# Designing a minibinder for a Cytophagales GOLD domain-containing protein

The surface covered by the binder is a patchwork of strands, loops and helices on a GOLD domain-containing protein from Cytophagales, with acidic side chains scattered among aromatic and small polar ones. The binder is a helical protein of 80 residues. All structures and binding effects described here come from computation, and none has been measured.

Target sequence (possibly one domain of the protein): MTQAFNVSTEGVLVLCTQAGLKGYYQDKTFDYDYPEGILPLINQGIALAITTESGDVVCLKVTFDTPSDVSSFQDLGTYQIQVQAENTLLFLDHATFTQICDWHKGDISKYEFDETYNPKVTLEDVPAGWYQVTVYGQTLDEFEEKECYIEMILIFTPINHQTNLKIKDIAAI

Starting binder: MSFKKRRELYKGLSRKAAFAVGILFPDAQYIMVKYGVDDEEALELLIKIVKEVLKEHPNINMKKLKEKGLKEFEKRVKER

A model of the two together, with the target as the first chain:
């Protein structure tokens, strides 16, 4: 199974779980600092984040299959995400992510997305469970017909349980 | 404005400065529309403001940097 998206960001692209984010911020204050504020979520399987260093459009591909060739891509790290039953996975720009975390205590359902200017980008049909997520990225020349300047591939591999992650920084592409 | 130009504007920024500009720019859209400021002009000004705030307050937390930056952005846009 493979899903593809184009996602705009102002410098950090976040993938997160709706239930995980809401659960985490029920009794916690959002830490605006990056990467410090998101690292606990990453290490608990609630989120992952990649910095694009500036505003950009990212052509994303999410797959559960082994890709045939990533030799031109940079390895941006391996993460873990817990998908709970009835859980929605979303791609968010970090500005939207911070507003949800701070203004709505992590409750994505309270955020007002805009189909034209800030669409809700959800990952569909992911069974509940733990996943290893391997992220690859490459930059494209400005003359590419795709009209995105960054490609990313996220590879989901089911795992039986979380291992202890000690991610200390977010990767850059 | 092209993404190549946008990347050039961010070049040389500290990670904290770049993250701050990235959070500020979407919140600044209301001001940009109100006063007719395009993306390039807005980003150039936000970058300048963020650099100035960080020079004066190197240990400012990101929430305060965002609040201070947005207030200063609107002030300067009104005065242009």
């Amino acid at each position: 199974m493979t899903q593809a998206f184009n996602v705009s960001t102002e410098g950090v692209l976040v993938l997160c779980t709706q239930a995980g984010l809401k659960g985490y911020y029920q009794d916690k204050t959002f830490d605006y600092d990056y990467p410090e504020g998101i690292l606990p979520l990453i290490n608990q399987g609630i989120a992952l984040a990649i910095t694009t260093e500036s505003g950009d459009v990212v052509c994303l591909k999410v797959t559960f299959d082994t890709p045939s060739d990533v030799s031109s891509f940079q390895d941006l790290g391996t993460y873990q995400i817990q998908v709970q039953a009835e859980n929605t996975l979303l791609f968010l720009d970090h500005a939207t992510f911070t507003q949800i975390c701070d203004w709505h205590k992590g409750d994505i359902s309270k955020y007002e997305f805009d189909e034209t200017y800030n669409p809700k980008v959800t990952l569909e049909d992911v069974p509940a469970g733990w996943y290893q997520v391997t992220v690859y990225g490459q930059t494209l020349d400005e003359f590419e017909e795709k009209e995105c300047y960054i490609e990313m591939i996220l590879i989901f591999t089911p795992i039986n349980h979380q291992t202890n992650l000690k991610i200390k920084d977010i990767a850059a592409i | 404005m092209s993404f190549k130009k946008r990347r050039e504007l961010y070049k040389g920024l500290s990670r904290k400065a770049a993250f701050a500009v990235g959070i500020l720019f979407p919140d600044a859209q209301y001001i940009m529309v109100k006063y007719g400021v395009d993306d390039e002009e807005a980003l150039e000004l936000l970058i300048k403001i963020v650099k100035e705030v960080l020079k004066e307050h190197p240990n400012i937390n990101m929430k305060k940097l965002k609040e201070k930056g947005l207030k200063e952005f609107e002030k300067r846009v009104k005065e242009r």

In helix 1 of the binder, R6 and R7 form salt bridges with target E10 and D56, while F3 rests on target D56, V57 and Y149. In helix 2, R15 pairs with target D169, F19 lies among hydrophobic side chains, and D27 hydrogen-bonds to target Q99. From helix 4, M62 and K63 reach target Y32.

Each variant is built on the current lead, the best design so far, and compared with it. Substitutions always refer to the binder.

## R6->L and R7->E

Together, R6->L and R7->E are predicted to be severely damaging. No reliable bound pose emerges. Leucine cannot replace the salt bridge to target E10, and glutamate brings a negative charge toward target D56. Either could be responsible, since the two arrive together.

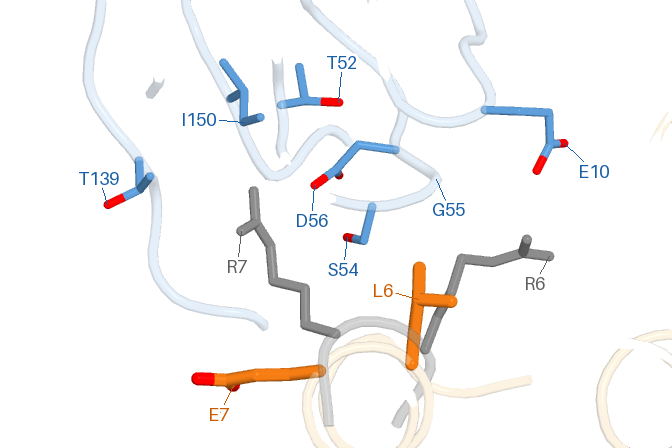
R6->L and R7->E overlaid on the earlier pose near target E10 and D56, with old side chains gray, new ones orange and target residues blue. Here and below, any dashes link polar atoms that lie close in one sampled model; only those that persist from model to model count as bonds in the text.

## R7->M

With R7->M alone, the variant scores far below the current lead. Again the binder has no dependable placement. Methionine is long and flexible like arginine but uncharged, which suggests that this position needs the positive group that pairs with target D56.

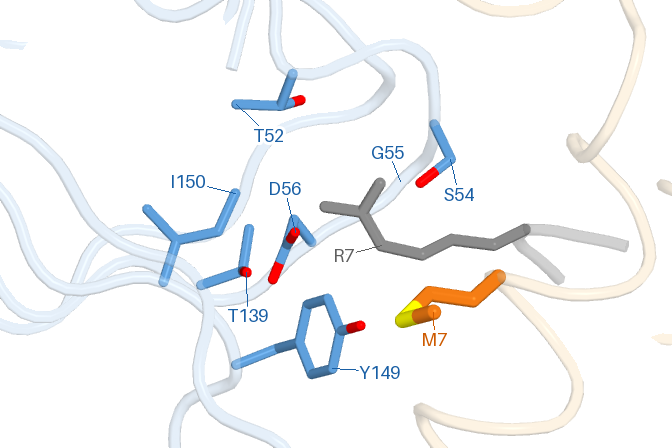
R7->M near target G55, D56 and Y149.

## K63->P

K63->P, in helix 4, is predicted to be damaging. Proline still touches target Y32, but neighboring M62 loses its packing and backbone hydrogen bond with target D33. New contacts, from binder K4 to target Y149 and binder Y10 to target E10, do not compensate. Losing the charge or constraining the helix backbone may account for the cost.

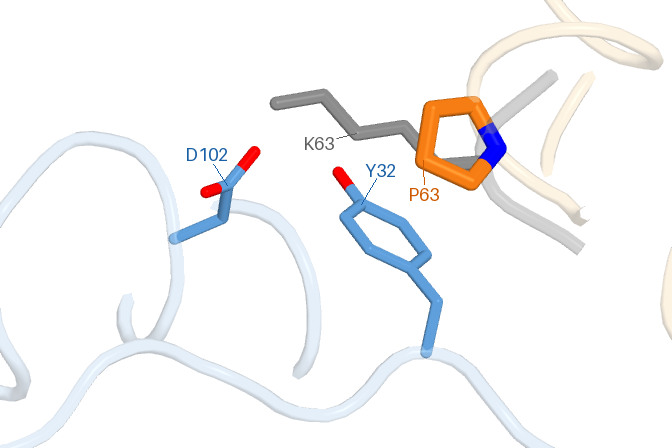
K63->P with target Y32 and D102.

## I23->S

The helix 2 substitution I23->S scores below the current lead. Isoleucine packs against target H94, whereas serine's contact there is a hydrogen bond involving the backbone. Binder Y10 gains a hydrogen bond to target E10, and M62 leaves target D33. A small polar group is probably a poor exchange for isoleucine's hydrophobic bulk.

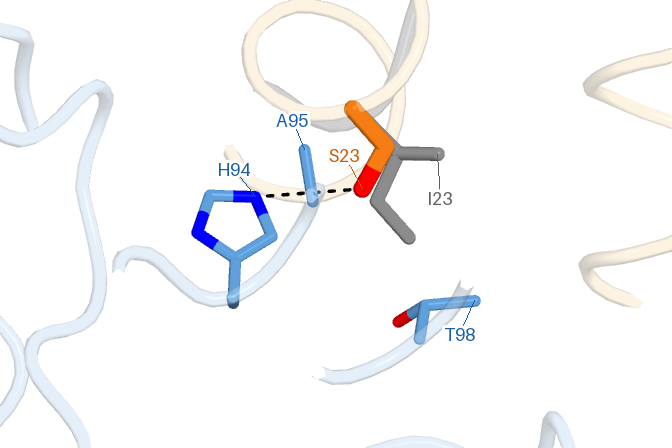
I23->S beside target H94, A95 and T98.

## N59->D

N59->D is predicted to be advantageous and is carried forward in the current lead. Neither asparagine nor aspartate at this loop position has a lasting contact with the target, so the contacts do not explain the gain. An effect on the binder's own fold is possible.

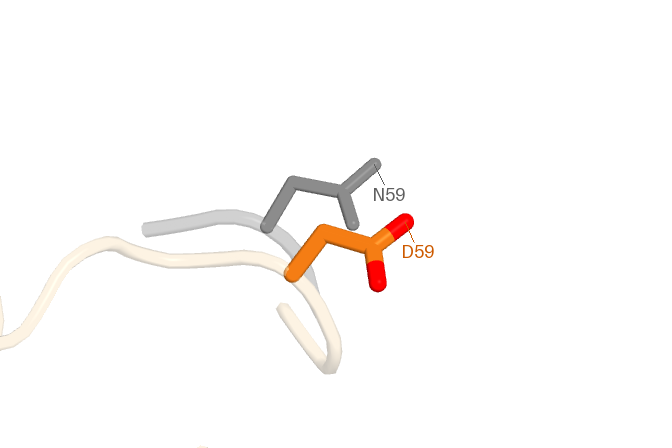
N59->D, with no target residue close enough to be drawn.

## R7->Q and F25->M

Pairing R7->Q with F25->M gives a variant that scores far below the current lead. R7 bridges to target D56 and now also leans on Y149, but glutamine only grazes S54. Methionine keeps little of the contact that F25 has with target E10. Elsewhere, binder F3 loses target V57, and F19 loses T51 and its backbone hydrogen bond to H94. The result fits a need for arginine at position 7, although the share due to F25->M is unknown.

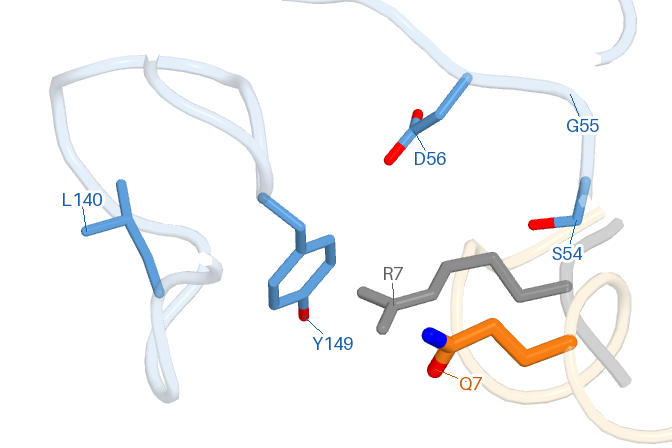
R7->Q near target S54, D56 and Y149.

## K63->E

Reversing a charge with K63->E is predicted to be highly damaging. Glutamate still lies against target Y32, yet contacts disappear across the interface: binder F19 with target I170, F25 with E10, and M62 with D33. Both this substitution and K63->P remove a positive charge, and adding a negative one may be costlier still against an acidic target.

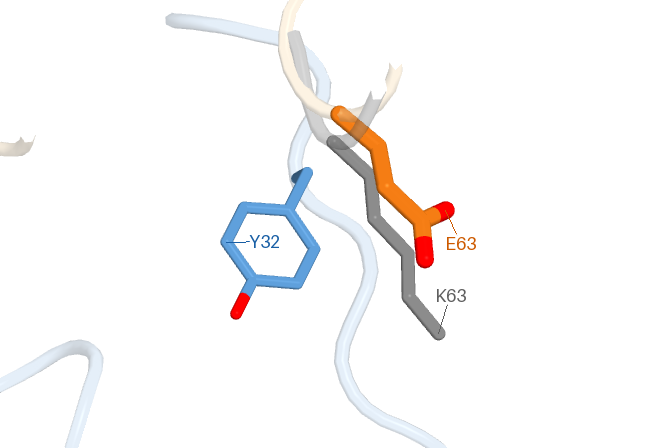
K63->E next to target Y32.

## F19->R

F19->R scores below the current lead. The phenylalanine of helix 2 packs against target V12, Y34, T51 and I170, with a backbone hydrogen bond to H94. Arginine keeps V12 and Y34 and hydrogen-bonds to H94, but gives up T51 and I170. Its long hydrocarbon stem probably stands in for only part of the ring.

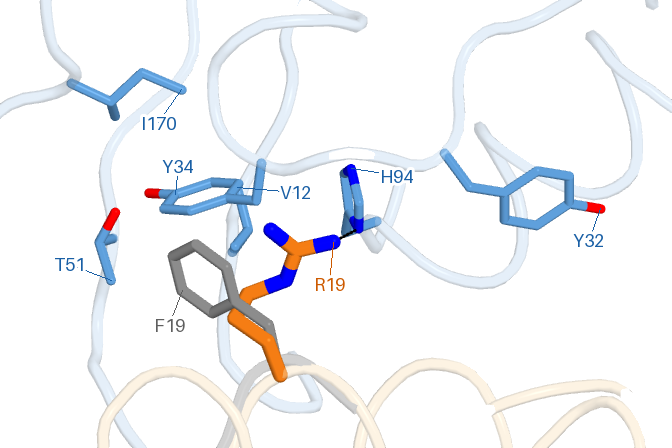
F19->R among target V12, Y34, T51, H94 and I170.

## R7->L and K63->S

The combination of R7->L and K63->S is predicted to be very damaging. The model cannot settle on a bound arrangement. Leucine has no charge to offer target D56, and serine has less reach toward target Y32 than lysine. Both positions have already proved sensitive, so the loss cannot be assigned to either.

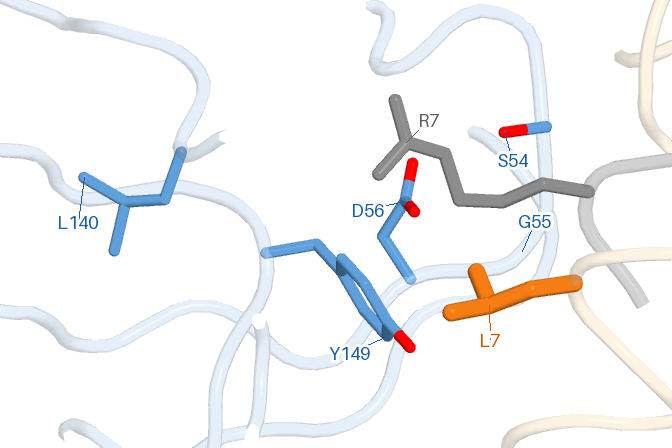
R7->L near target S54, D56 and Y149.

## G22->F and K63->R

A variant carrying G22->F and K63->R scores far below the current lead. Its placement on the target is uncertain. G22, in helix 2, just brushes target E10, H94 and A95, so a phenyl ring may have no room there. Arginine preserves the positive charge beside target Y32 and looks the milder change, but neither substitution is tested alone.

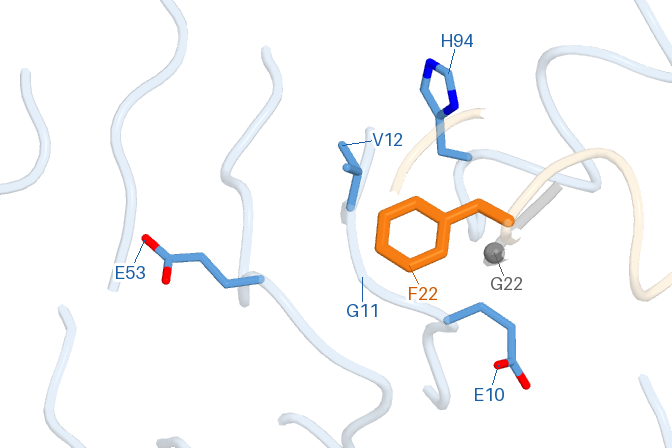
G22->F near target E10, G11, V12 and H94.

## F19->E

For F19->E, the predicted effect is severely damaging. No trustworthy pose remains. Glutamate would put a carboxylate where the ring meets target V12, Y34 and I170. Read alongside F19->R, this suggests that the patch prefers a hydrophobic partner and copes worse with a short acidic side chain than with a long basic one.

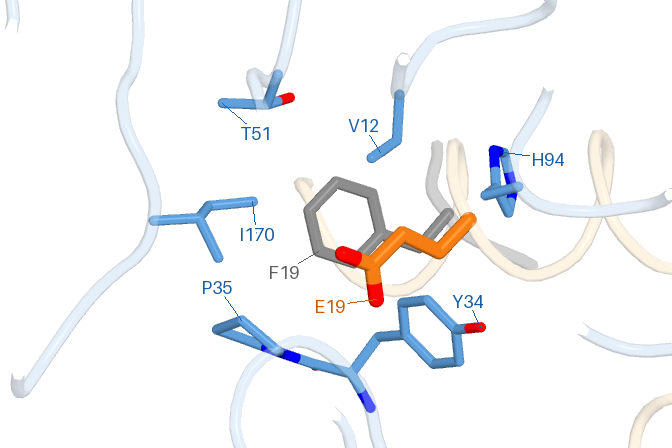
F19->E amid target V12, Y34, T51 and I170.

## R6->Y and Y10->M

Combining R6->Y with Y10->M scores far below the current lead. The complex has no well-defined pose. In the lead, R6 forms a salt bridge with target E10, while binder Y10 hydrogen-bonds to that glutamate and rests on target S54. The pair removes both the charge and the original hydroxyl, plausibly leaving E10 poorly partnered.

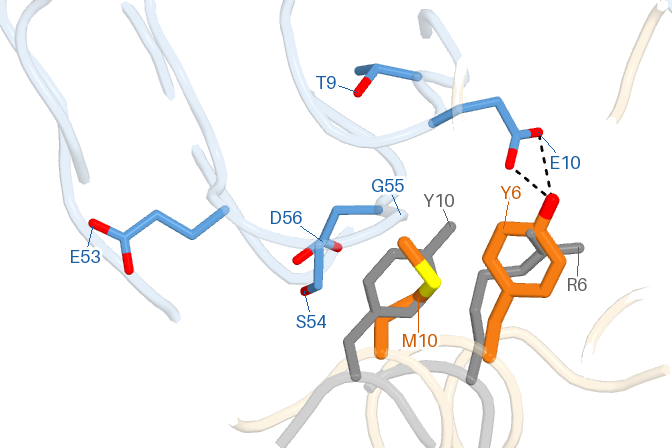
R6->Y and Y10->M near target E10, S54, G55 and D56.

## R6->K and R7->Y

R6->K together with R7->Y is predicted to be highly damaging. A credible pose is again missing. Lysine keeps a charge for target E10, though it lacks arginine's broad hydrogen-bonding group, and tyrosine cannot form a salt bridge with target D56. Given R7->M, losing R7 could be enough, so whether lysine suits position 6 stays open.

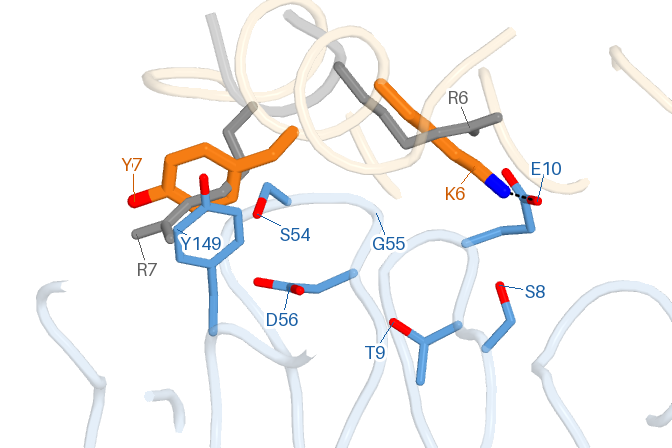
R6->K and R7->Y facing target E10, D56 and Y149.

## D27->Y

D27->Y, in helix 2, scores below the current lead. Aspartate hydrogen-bonds to target Q99 and touches W103, while tyrosine packs on both without the hydrogen bond. Binder K66 gains a hydrogen bond to target Y32, but F19 loses T51, I170 and its backbone bond to H94. The larger ring may nudge the helix out of its seat.

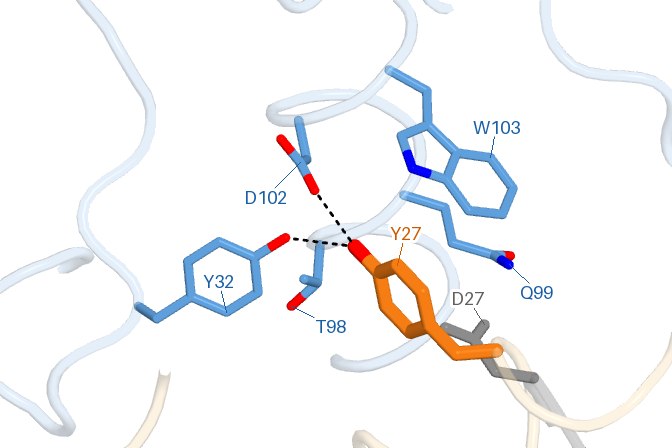
D27->Y beside target Q99, D102 and W103.

## P26->L

P26->L is predicted to be strongly advantageous and joins N59->D in the current lead. Proline touches only target A95, whereas leucine spreads across A95, T96 and Q99 on the target helix. Binder Q29 also reaches target Y117, and R7 adds packing against D56. Leucine probably covers this surface more fully, and restoring a backbone NH may steady helix 2.

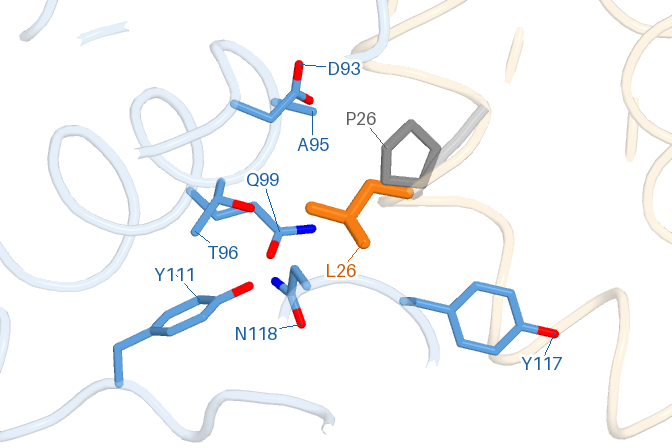
P26->L near target A95, T96, Q99 and Y117.

## F3->P and A18->L

With F3->P and A18->L, the variant scores above the current lead, and both are kept. Proline, near the start of helix 1, retains contact with target F143 and Y149 but gives up D56 and V57. In helix 2, alanine only skims target E10 and E53, while leucine packs against G11 and E53. Binder R6 gains hydrogen bonds to target S8 and the backbone of T9 and D56, although F19 loses T51 and M62 loses D33. Closer seating of R6 or added leucine packing could explain the gain, but neither substitution can be credited separately.

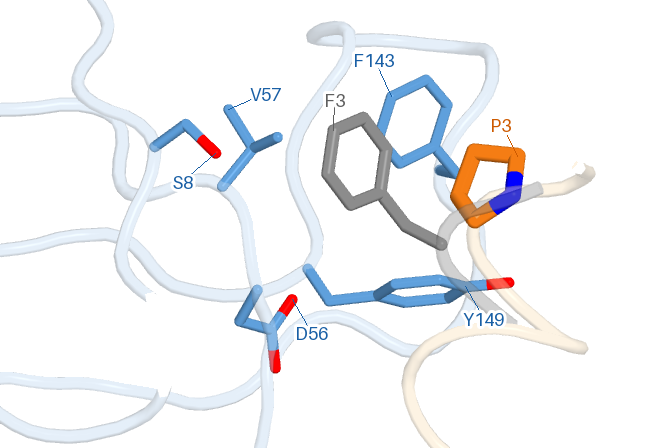
F3->P near target D56, V57, F143 and Y149.

## The resulting design

The best design carries F3->P, A18->L, P26->L and N59->D. It scores far above the starting binder, and its interface is predicted with confidence.

Final binder: MSPKKRRELYKGLSRKALFAVGILFLDAQYIMVKYGVDDEEALELLIKIVKEVLKEHPDINMKKLKEKGLKEFEKRVKER

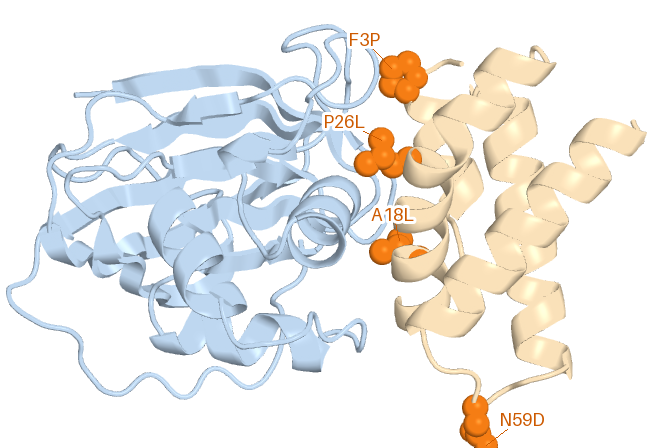
The whole complex, with the target pale blue, the binder pale orange and side chains that differ from the start as orange spheres.

## What this target wants from a binder

The predictions favor positive charge on binder helix 1, facing target E10 and D56. The evidence is clearest for arginine at position 7. R6 and Y10 also engage E10 and appear worth keeping, though they are only ever changed alongside another residue.

On helix 2, the predictions favor hydrophobic side chains: phenylalanine at 19 against target Y34 and H94, isoleucine at 23 by Y32 and T98, and leucine at 26 across A95, T96 and Q99. Aspartate at 27 supplies a hydrogen bond to target Q99, and lysine is preferred at 63, beside Y32. Proline at 3 and leucine at 18 are favored as a pair, and aspartate at 59 helps without a steady target contact.

The changes to avoid, by these predictions, are losing the charge at 7, adding one at 19, shrinking 23 to serine, enlarging 27 to tyrosine, and placing proline or glutamate at 63. A bulky residue at 22 is also suspect, on weaker evidence.